Biochemist: One feature stands out on this target, the molybdopterin synthase sulfur carrier subunit from Bacteria: a phenylalanine in a strand near its start, which an antibody's heavy-chain can cover with apolar side chains. Here is the sequence.
Target: MTRILYFGRVAEKLGTEGALELPAEGLTVREIRRRLADQDEVAADALIRSDVRASVDQVIAGEDALARPDQEIAFFSIFSGG
The starting Fv is given next, with each chain numbered sequentially.
Starting heavy-chain and light-chain: VH: QVQLVQSGAEVKKPGSSVKVSCKASGYIFEVSPLHWVRQAPGQGLEWIGYIMPIADHIEYNQKFKDKATITADESTNTAYMELSSLRSEDTAVYYCARYRRRDPYWGQGTLVTVSS VL: DIQMTQSPSTLSASVGDRVTITCSASSSVSWLHWYQQKPGKAPKLLIYTVSKLASGVPARFSGSGSGTEFTLTISSLQPDDFATYYCHQSSPKPWTFGQGTKVEVK

The predicted pose of the binder on its target:
């Protein structure tokens, strides 16, 4: 299992961490988001939003970016309540 | 080059407060969690909490929830930790750290001495 | 909170010795790391995720273990290795550290 980090409004809904099995060759951010969202309706609502961005090894990552199990993978909101 | 430069040593009286700064450079401040850890003289390490600046997301160790306040200023790439109601037991070196699993970077530490 | 207990607390060794430090967790952890700290300095990462060598760290350092029991090994102690070593677990929160193992000159 690969640890997935959550911040902001994503963390408010899902807690600060999630988990997903990733193949050794990795998956795209798009596919990781989809698989996390498929875990349940709360995850889908939290993750399938235009204001939810991703990072891989603490660099902003687009939907086609590859992420492997040994990298840090995060999803976060960019418009948190303030 | 990654750098975390902390403010200088402080000597404080019990009951007062202190605000320690941590200025970051050489990496993308907004998307990197920045942690605070303390070490009392001759003792081990205690985690205080972190901030994820872009998400305005802060987590605290429950032990420090009423002691520490963590903030960040993205315009100056600077994180802050304010300690309130200081006691002699709060005497420690306080570190900021940009945590990455493979290559965390630690600031030089800030000694806060609380004495009456 | 997960308590991390290191053994031994202090270890006297000579250059060239094989050094082994253990870390016990009060419950199972997967995200276990090892740090080196010298007086007046911030901790330095040696091993991340149980067994992976951090960049720039000499190959004489290695880590192993799983579940609740973990080991840091220095295969042939060098003068630069006299320091205090800490284990660290990074999930779940709060982060917790072992109490440290001081490796000193025999």

Structural biologist: That residue is Phe7. In the starting model, heavy-chain Pro33, Tyr50, Met52, Ala55 and His57 all lie against it. The light-chain sits over target Arg3 and Glu17, and CDR-H3 reaches target Gln58, Asp57 and the loop around Asp70. All of this is computation: none of these antibodies has been made or assayed, so structures and binding effects alike are predictions.

Biochemist: Start in CDR-H3, with heavy-chain Tyr99 to Phe. Tyr99 gives a backbone hydrogen bond to target Gln58, and its side chain has no listed partner. What does removing the hydroxyl do?

Structural biologist: This variant is predicted to improve binding, so it becomes the baseline. Phe99 keeps the backbone hydrogen bond. Elsewhere, heavy-chain Arg98 now hydrogen-bonds to target Gln58 and light-chain Lys93 to target Thr16, while heavy-chain Pro33 loses its contact with Gln58. The hydroxyl probably wasn't needed, though that alone doesn't explain a gain.

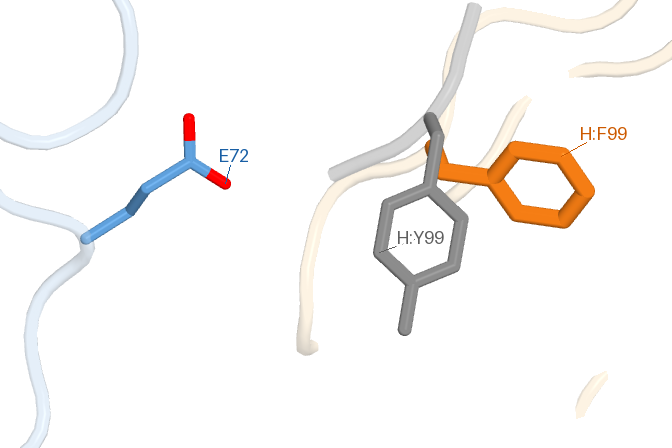
Heavy-chain Tyr99 to Phe, with the old side chain in gray, the new one in orange and target Glu72 in blue. Here and below, any dashes link polar atoms that lie close in one sampled model; the text counts only contacts that most of the models share.

Biochemist: Next is CDR-H2, heavy-chain Tyr50 to Glu. Tyr50 lies against target Phe7, so this mutation puts a negative charge beside an aromatic ring.

Structural biologist: It is predicted to be neutral, and the baseline stays. Glu50 only grazes Phe7, and light-chain Lys93 loses its hydrogen bond to target Thr16. Heavy-chain Val31 picks up target Val59 and Ala55 picks up target Phe76, which may offset the loss.

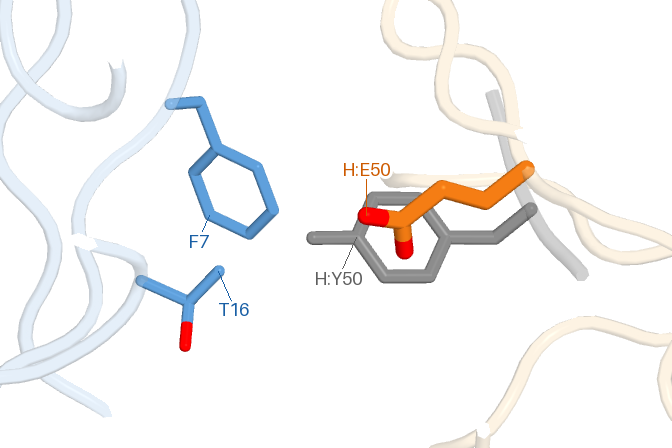
Heavy-chain Tyr50 to Glu, with target Phe7 and Thr16.

Biochemist: Consider two mutations together in CDR-H2: heavy-chain Ala55 to His and His57 to Phe. Ala55 rests on target Phe7. His57 covers Phe7 and Gly8, and its side chain hydrogen-bonds to the backbone of Gly8.

Structural biologist: The pair is predicted to be strongly deleterious, and the baseline is unchanged. The model finds no placement it can trust, so there are no new contacts to read. Extra bulk at 55 or the loss of histidine's polar group at 57 could each be responsible; the variant can't separate them.

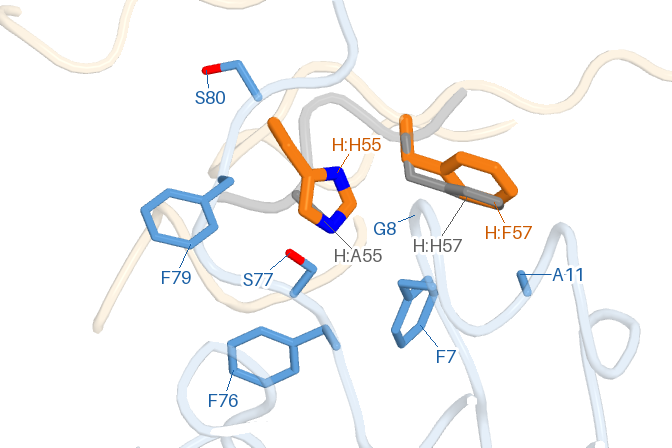
Heavy-chain Ala55 to His and His57 to Phe, with target Phe7, Gly8, Ala11, Phe76, Ser77, Phe79 and Ser80.

Biochemist: Back to heavy-chain Tyr50, still against target Phe7, but now changed to Ile. Does an apolar replacement behave differently from Glu?

Structural biologist: No real change in binding is predicted, and the baseline holds. Ile50 also just skims Phe7. Heavy-chain Pro33 regains target Gln58, while light-chain Lys93 again loses target Thr16. With Glu and Ile both tolerated, this position seems undemanding.

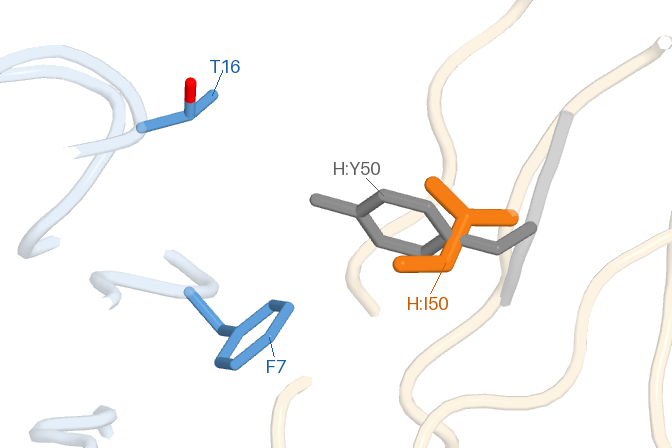
Heavy-chain Tyr50 to Ile, with target Phe7 and Thr16.

Biochemist: In CDR-H1, take heavy-chain Ile28 to Asp. Ile28 has no steady contact with the target.

Structural biologist: By the model, this variant is more likely to bind, and it is the new baseline. Asp28 comes only marginally near target Gln58 and Ile60, and heavy-chain Val31 gains target Val59. Those contacts are too thin to account for the improvement with any confidence.

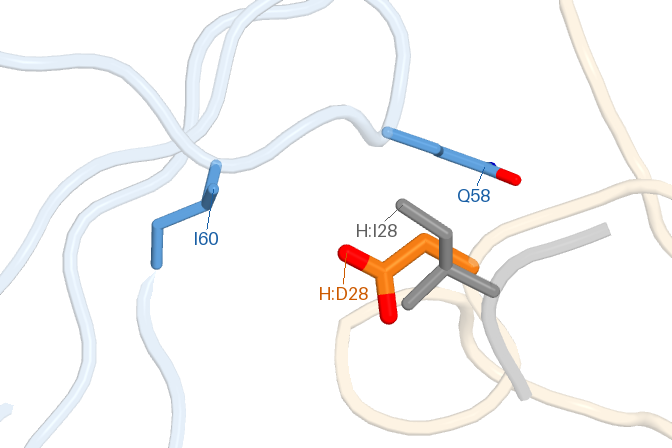
Heavy-chain Ile28 to Asp, with target Gln58 and Ile60.

Biochemist: Now a pair spanning two loops: heavy-chain Val31 to Arg and Arg98 to His. Val31 sits among target Val59, Ile60 and Phe76, and Arg98 hydrogen-bonds to target Gln58.

Structural biologist: Binding is predicted to be severely impaired, so the baseline remains. The antibody takes up a different pose, in which Arg31 forms a salt bridge with target Glu17 and hydrogen-bonds to its backbone, while His98 is only close to target Asp40. A charged side chain probably fits poorly in Val31's apolar surroundings, but the change at 98 may contribute too.

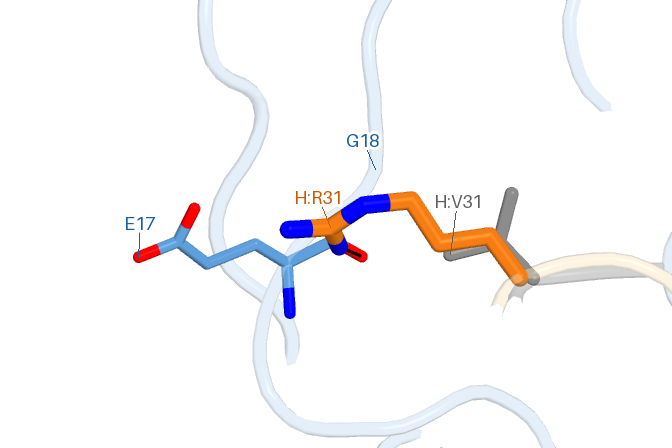
Heavy-chain Val31 to Arg, with the old binder laid onto the new pose and target Glu17 and Gly18 drawn.

Biochemist: What about heavy-chain Pro33 to Phe with Ala55 to Ser? Both original residues rest on target Phe7.

Structural biologist: This variant is far less likely to bind, by the model, and isn't carried forward. No dependable pose emerges. Phe is much larger than Pro and may not fit, but the accompanying serine prevents a firm assignment.

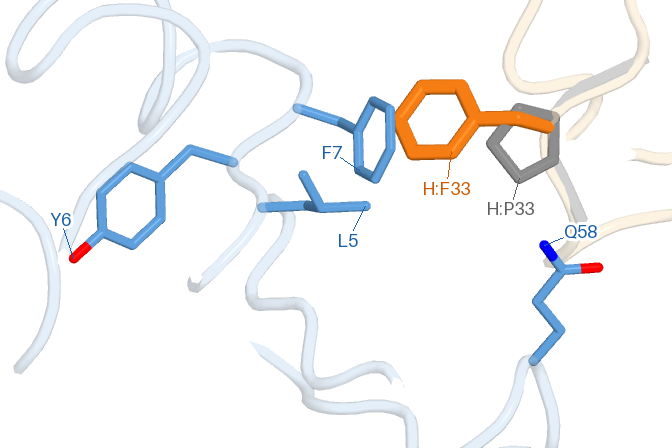
Heavy-chain Pro33 to Phe, with the variant laid onto the earlier design's pose and target Leu5, Tyr6, Phe7 and Gln58 drawn.

Biochemist: Try a smaller, polar residue there: heavy-chain Pro33 to Thr, together with Arg98 to Ile. Pro33 contacts target Phe7, and Arg98 hydrogen-bonds to target Gln58.

Structural biologist: A large loss of binding is predicted, and the baseline stands. Again the model can't place the antibody reliably. Ile98 can't make a side-chain hydrogen bond to Gln58, which may matter, as may the loss of Pro33. The two effects remain tangled.

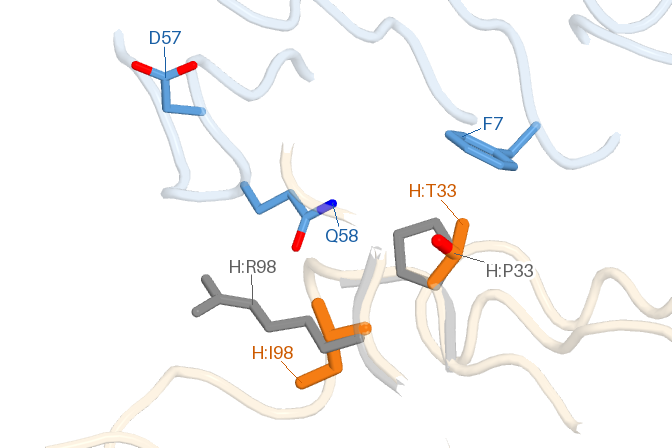
Heavy-chain Pro33 to Thr and Arg98 to Ile, with the variant laid onto the earlier design's pose and target Phe7, Asp57 and Gln58 drawn.

Biochemist: Move to the light-chain, with Trp31 to Tyr in CDR-L1 and Ser90 to Asp in CDR-L3. Trp31 lies on target Arg3, and Ser90 gives Arg3 a backbone hydrogen bond.

Structural biologist: Together they are predicted to be beneficial, and both enter the baseline. Tyr31 still covers Arg3 and adds a side-chain hydrogen bond to its backbone. Asp90 keeps its own backbone hydrogen bond and adds a salt bridge. Opposite charges meeting at Arg3 is a likely reason, although the pair doesn't show how much each mutation contributes. Heavy-chain Val31 drops target Val59.

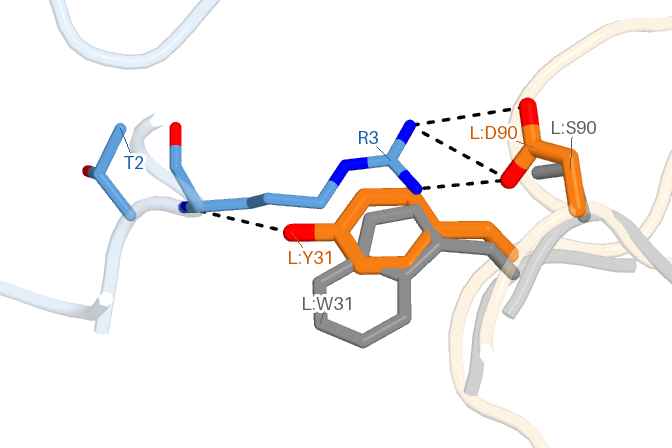
Light-chain Trp31 to Tyr and Ser90 to Asp, with target Thr2 and Arg3.

Biochemist: Another pair: heavy-chain Pro104 to Ala and light-chain Lys93 to Leu. Pro104 has no steady target contact. Lys93 hydrogen-bonds to target Thr16 and forms a salt bridge with target Glu17.

Structural biologist: The combination is predicted to be neutral, leaving the baseline alone. Leu93 merely brushes Thr16, and Ala104 touches nothing steadily. Light-chain Tyr31 and Asp90 lose their hydrogen bonds to target Arg3, and heavy-chain Arg102 loses its salt bridge with target Asp70. Heavy-chain Arg101 now lies on target Asp70 and Gln71, possibly compensating.

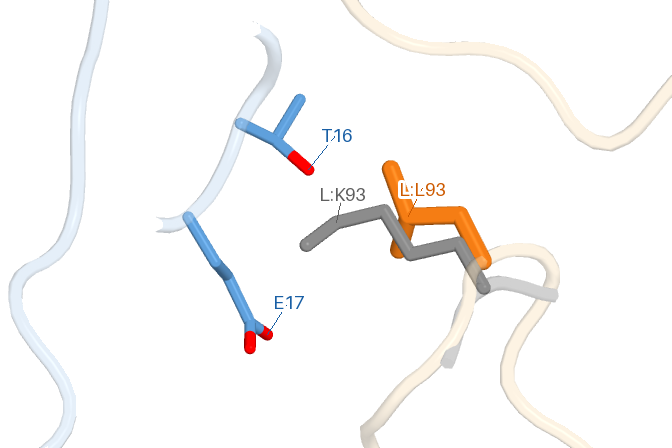
Light-chain Lys93 to Leu, with target Thr16 and Glu17.

Biochemist: Return to light-chain Tyr31, this time to Lys. Tyr31 covers target Arg3 and hydrogen-bonds to its backbone.

Structural biologist: This mutation is predicted to impair binding, so Tyr31 stays in the baseline. Lys31 still lies along Arg3 but loses the hydrogen bond. Placing one positive charge beside another is the probable problem. Small gains by heavy-chain Val31 and Arg101 don't make up for it, and heavy-chain Arg102 loses target Asp70.

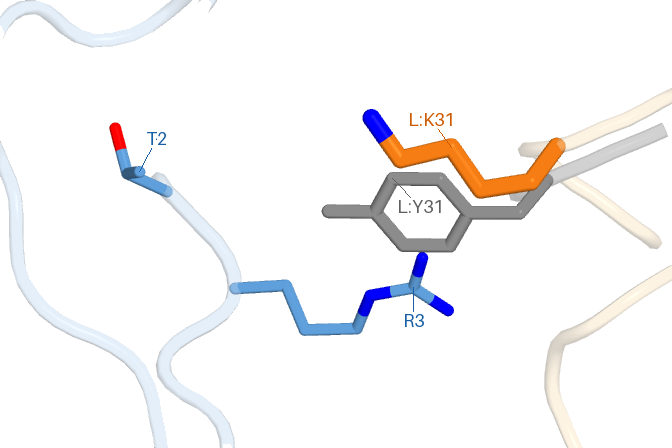
Light-chain Tyr31 to Lys, with target Thr2 and Arg3.

Biochemist: Heavy-chain Arg100 to Lys keeps the charge. Arg100 makes only slight contact with target Asp57 and Gln58.

Structural biologist: Little effect on binding is predicted, and the baseline is kept. Lys100 lies more fully on both residues, but heavy-chain Arg98 loses Gln58 and light-chain Tyr31 loses the backbone of target Arg3. Conserving the positive charge plausibly explains the tolerance.

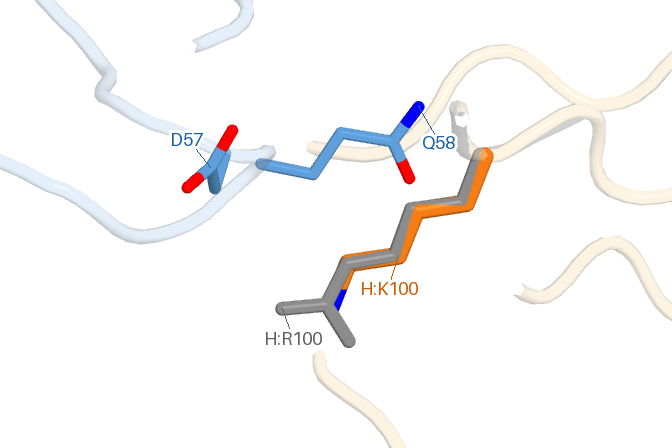
Heavy-chain Arg100 to Lys, with target Asp57 and Gln58.

Biochemist: Does heavy-chain Asp56 to Gly matter? Asp56, in CDR-H2, has no steady target contact.

Structural biologist: It is predicted to be neutral, and the baseline doesn't move. Gly56 passes close to target Phe79 and nothing more. A residue with no partner had little to lose.

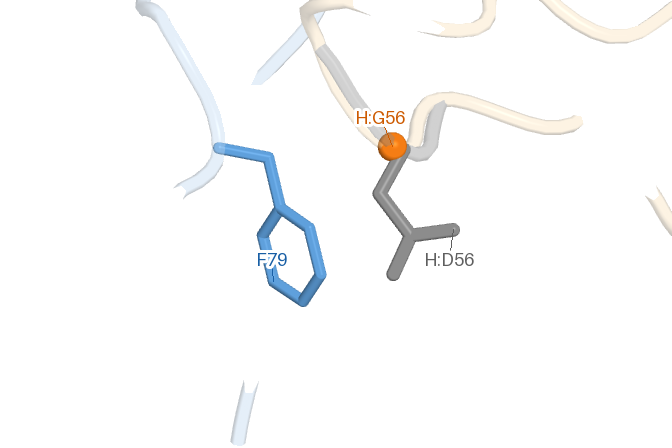
Heavy-chain Asp56 to Gly, with target Phe79.

Biochemist: Take the baseline's heavy-chain Asp28 and reverse its charge, to Lys. Asp28 has only a faint contact with target Ile60.

Structural biologist: The variant is less likely to bind, by the model, and Asp28 is retained. Lys28 has no steady target contact. The model seems to prefer a negative charge here, but the contacts don't show why.

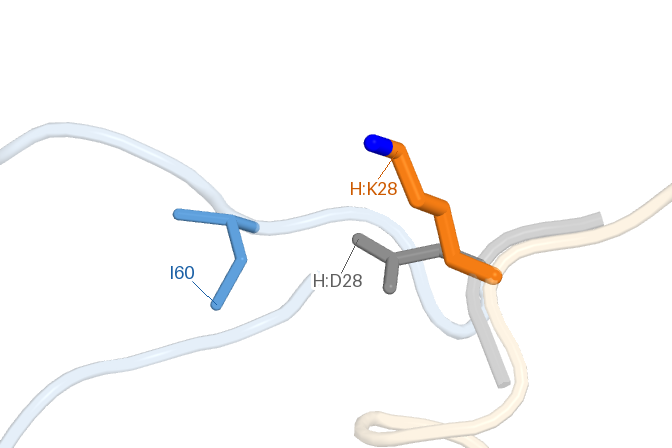
Heavy-chain Asp28 to Lys, with target Ile60.

Biochemist: Beside it in CDR-H1, consider heavy-chain Ser32 to Arg. Ser32 lies against target Gln58 and hydrogen-bonds to it.

Structural biologist: The mutation is predicted to be highly deleterious, and the baseline stands. Yet Arg32 keeps those contacts and adds a hydrogen bond to the backbone of Gln58. Against that, heavy-chain Arg98 loses Gln58, light-chain Tyr31 loses the backbone of target Arg3, and light-chain Lys93 loses its salt bridge with target Glu17. The much larger side chain may disturb its surroundings.

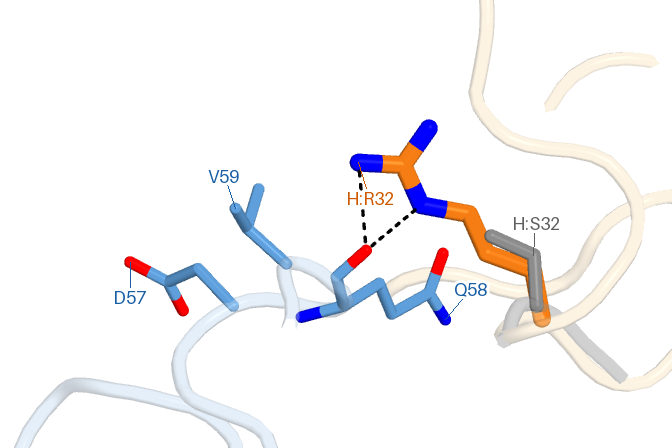
Heavy-chain Ser32 to Arg, with target Asp57, Gln58 and Val59.

Biochemist: Now heavy-chain Arg100 to Lys again, joined by light-chain Val50 to Ile. Arg100 is marginal to target Asp57 and Gln58, and Val50, in CDR-L2, has no steady target contact.

Structural biologist: Binding is predicted to stay about level, so neither mutation is adopted. Lys100 again covers Asp57 and Gln58, and Ile50 remains without a partner. Heavy-chain Arg98 and Arg102 and light-chain Tyr31 each lose a polar contact. Both substitutions are conservative, which fits the small effect.

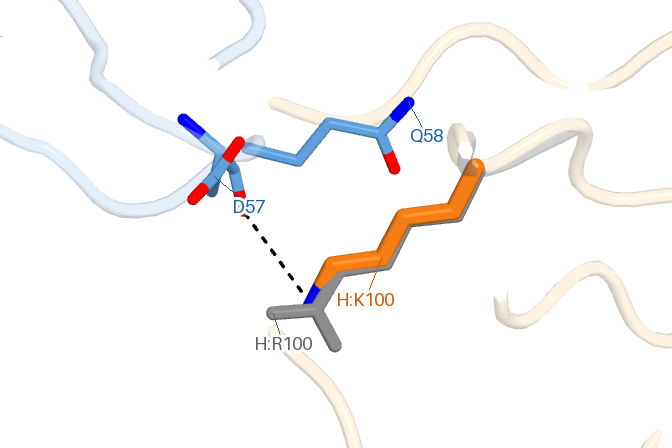
Heavy-chain Arg100 to Lys, with target Asp57 and Gln58.

Biochemist: And heavy-chain His57 to Glu? His57 covers target Phe7 and Gly8 and hydrogen-bonds to the backbone of Gly8.

Structural biologist: It is predicted to impair binding, and the baseline keeps His57. Glu57 retains Phe7 and the hydrogen bond, but not the packing against Gly8. Heavy-chain Ala55 also loses Phe7, and Glu59 loses target Thr16. A negative charge is probably a poorer neighbor for this apolar patch.

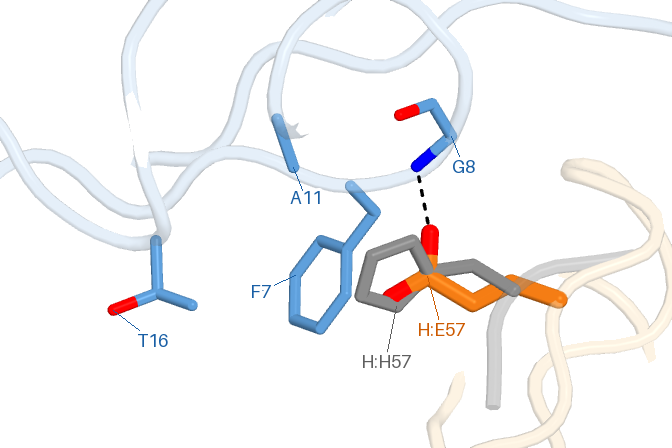
Heavy-chain His57 to Glu, with target Phe7, Gly8, Ala11 and Thr16.

Biochemist: Which design comes out best overall?

Structural biologist: The baseline carrying heavy-chain Ile28 to Asp and Tyr99 to Phe, with light-chain Trp31 to Tyr and Ser90 to Asp. It is predicted to bind far better than the starting design.
Final heavy-chain and light-chain: VH: QVQLVQSGAEVKKPGSSVKVSCKASGYDFEVSPLHWVRQAPGQGLEWIGYIMPIADHIEYNQKFKDKATITADESTNTAYMELSSLRSEDTAVYYCARFRRRDPYWGQGTLVTVSS VL: DIQMTQSPSTLSASVGDRVTITCSASSSVSYLHWYQQKPGKAPKLLIYTVSKLASGVPARFSGSGSGTEFTLTISSLQPDDFATYYCHQDSPKPWTFGQGTKVEVK

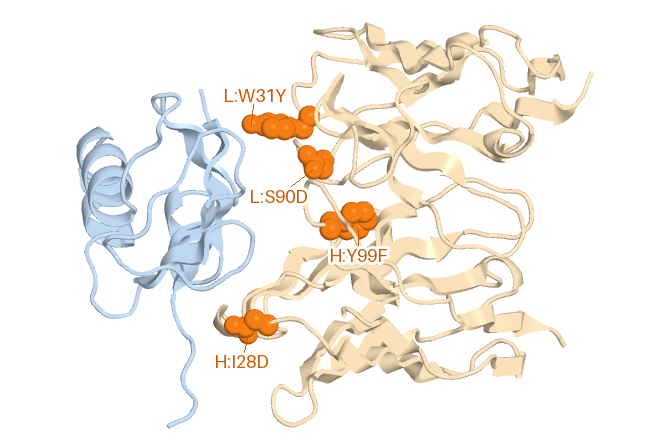
The whole final complex, with the target in pale blue, the binder in pale orange and the side chains that differ from the start as orange spheres.

Biochemist: So what does this target want from a binder?

Structural biologist: Around target Phe7, the predictions favor the compact, apolar heavy-chain Pro33 and Ala55, although every change to them came in a pair. They favor His57 over Glu more clearly, while position 50 accepts Tyr, Glu or Ile. In CDR-H1, they favor Asp over Ile or Lys at 28 and a small Ser at 32; Val31 suits its apolar surroundings, but was tested only alongside a change at Arg98.

At target Gln58, Phe99 serves better than Tyr, and Arg or Lys works at 100. At target Arg3, the light-chain does well with an aromatic, hydrogen-bonding Tyr31 and, probably, an acidic Asp90. Lys93 pairs sensibly with target Glu17, yet its replacement by Leu, made together with another change, costs little. What the predictions advise against is a positive charge at light-chain 31 or heavy-chain 28, and a bulky Arg at heavy-chain 32, even where it adds a hydrogen bond.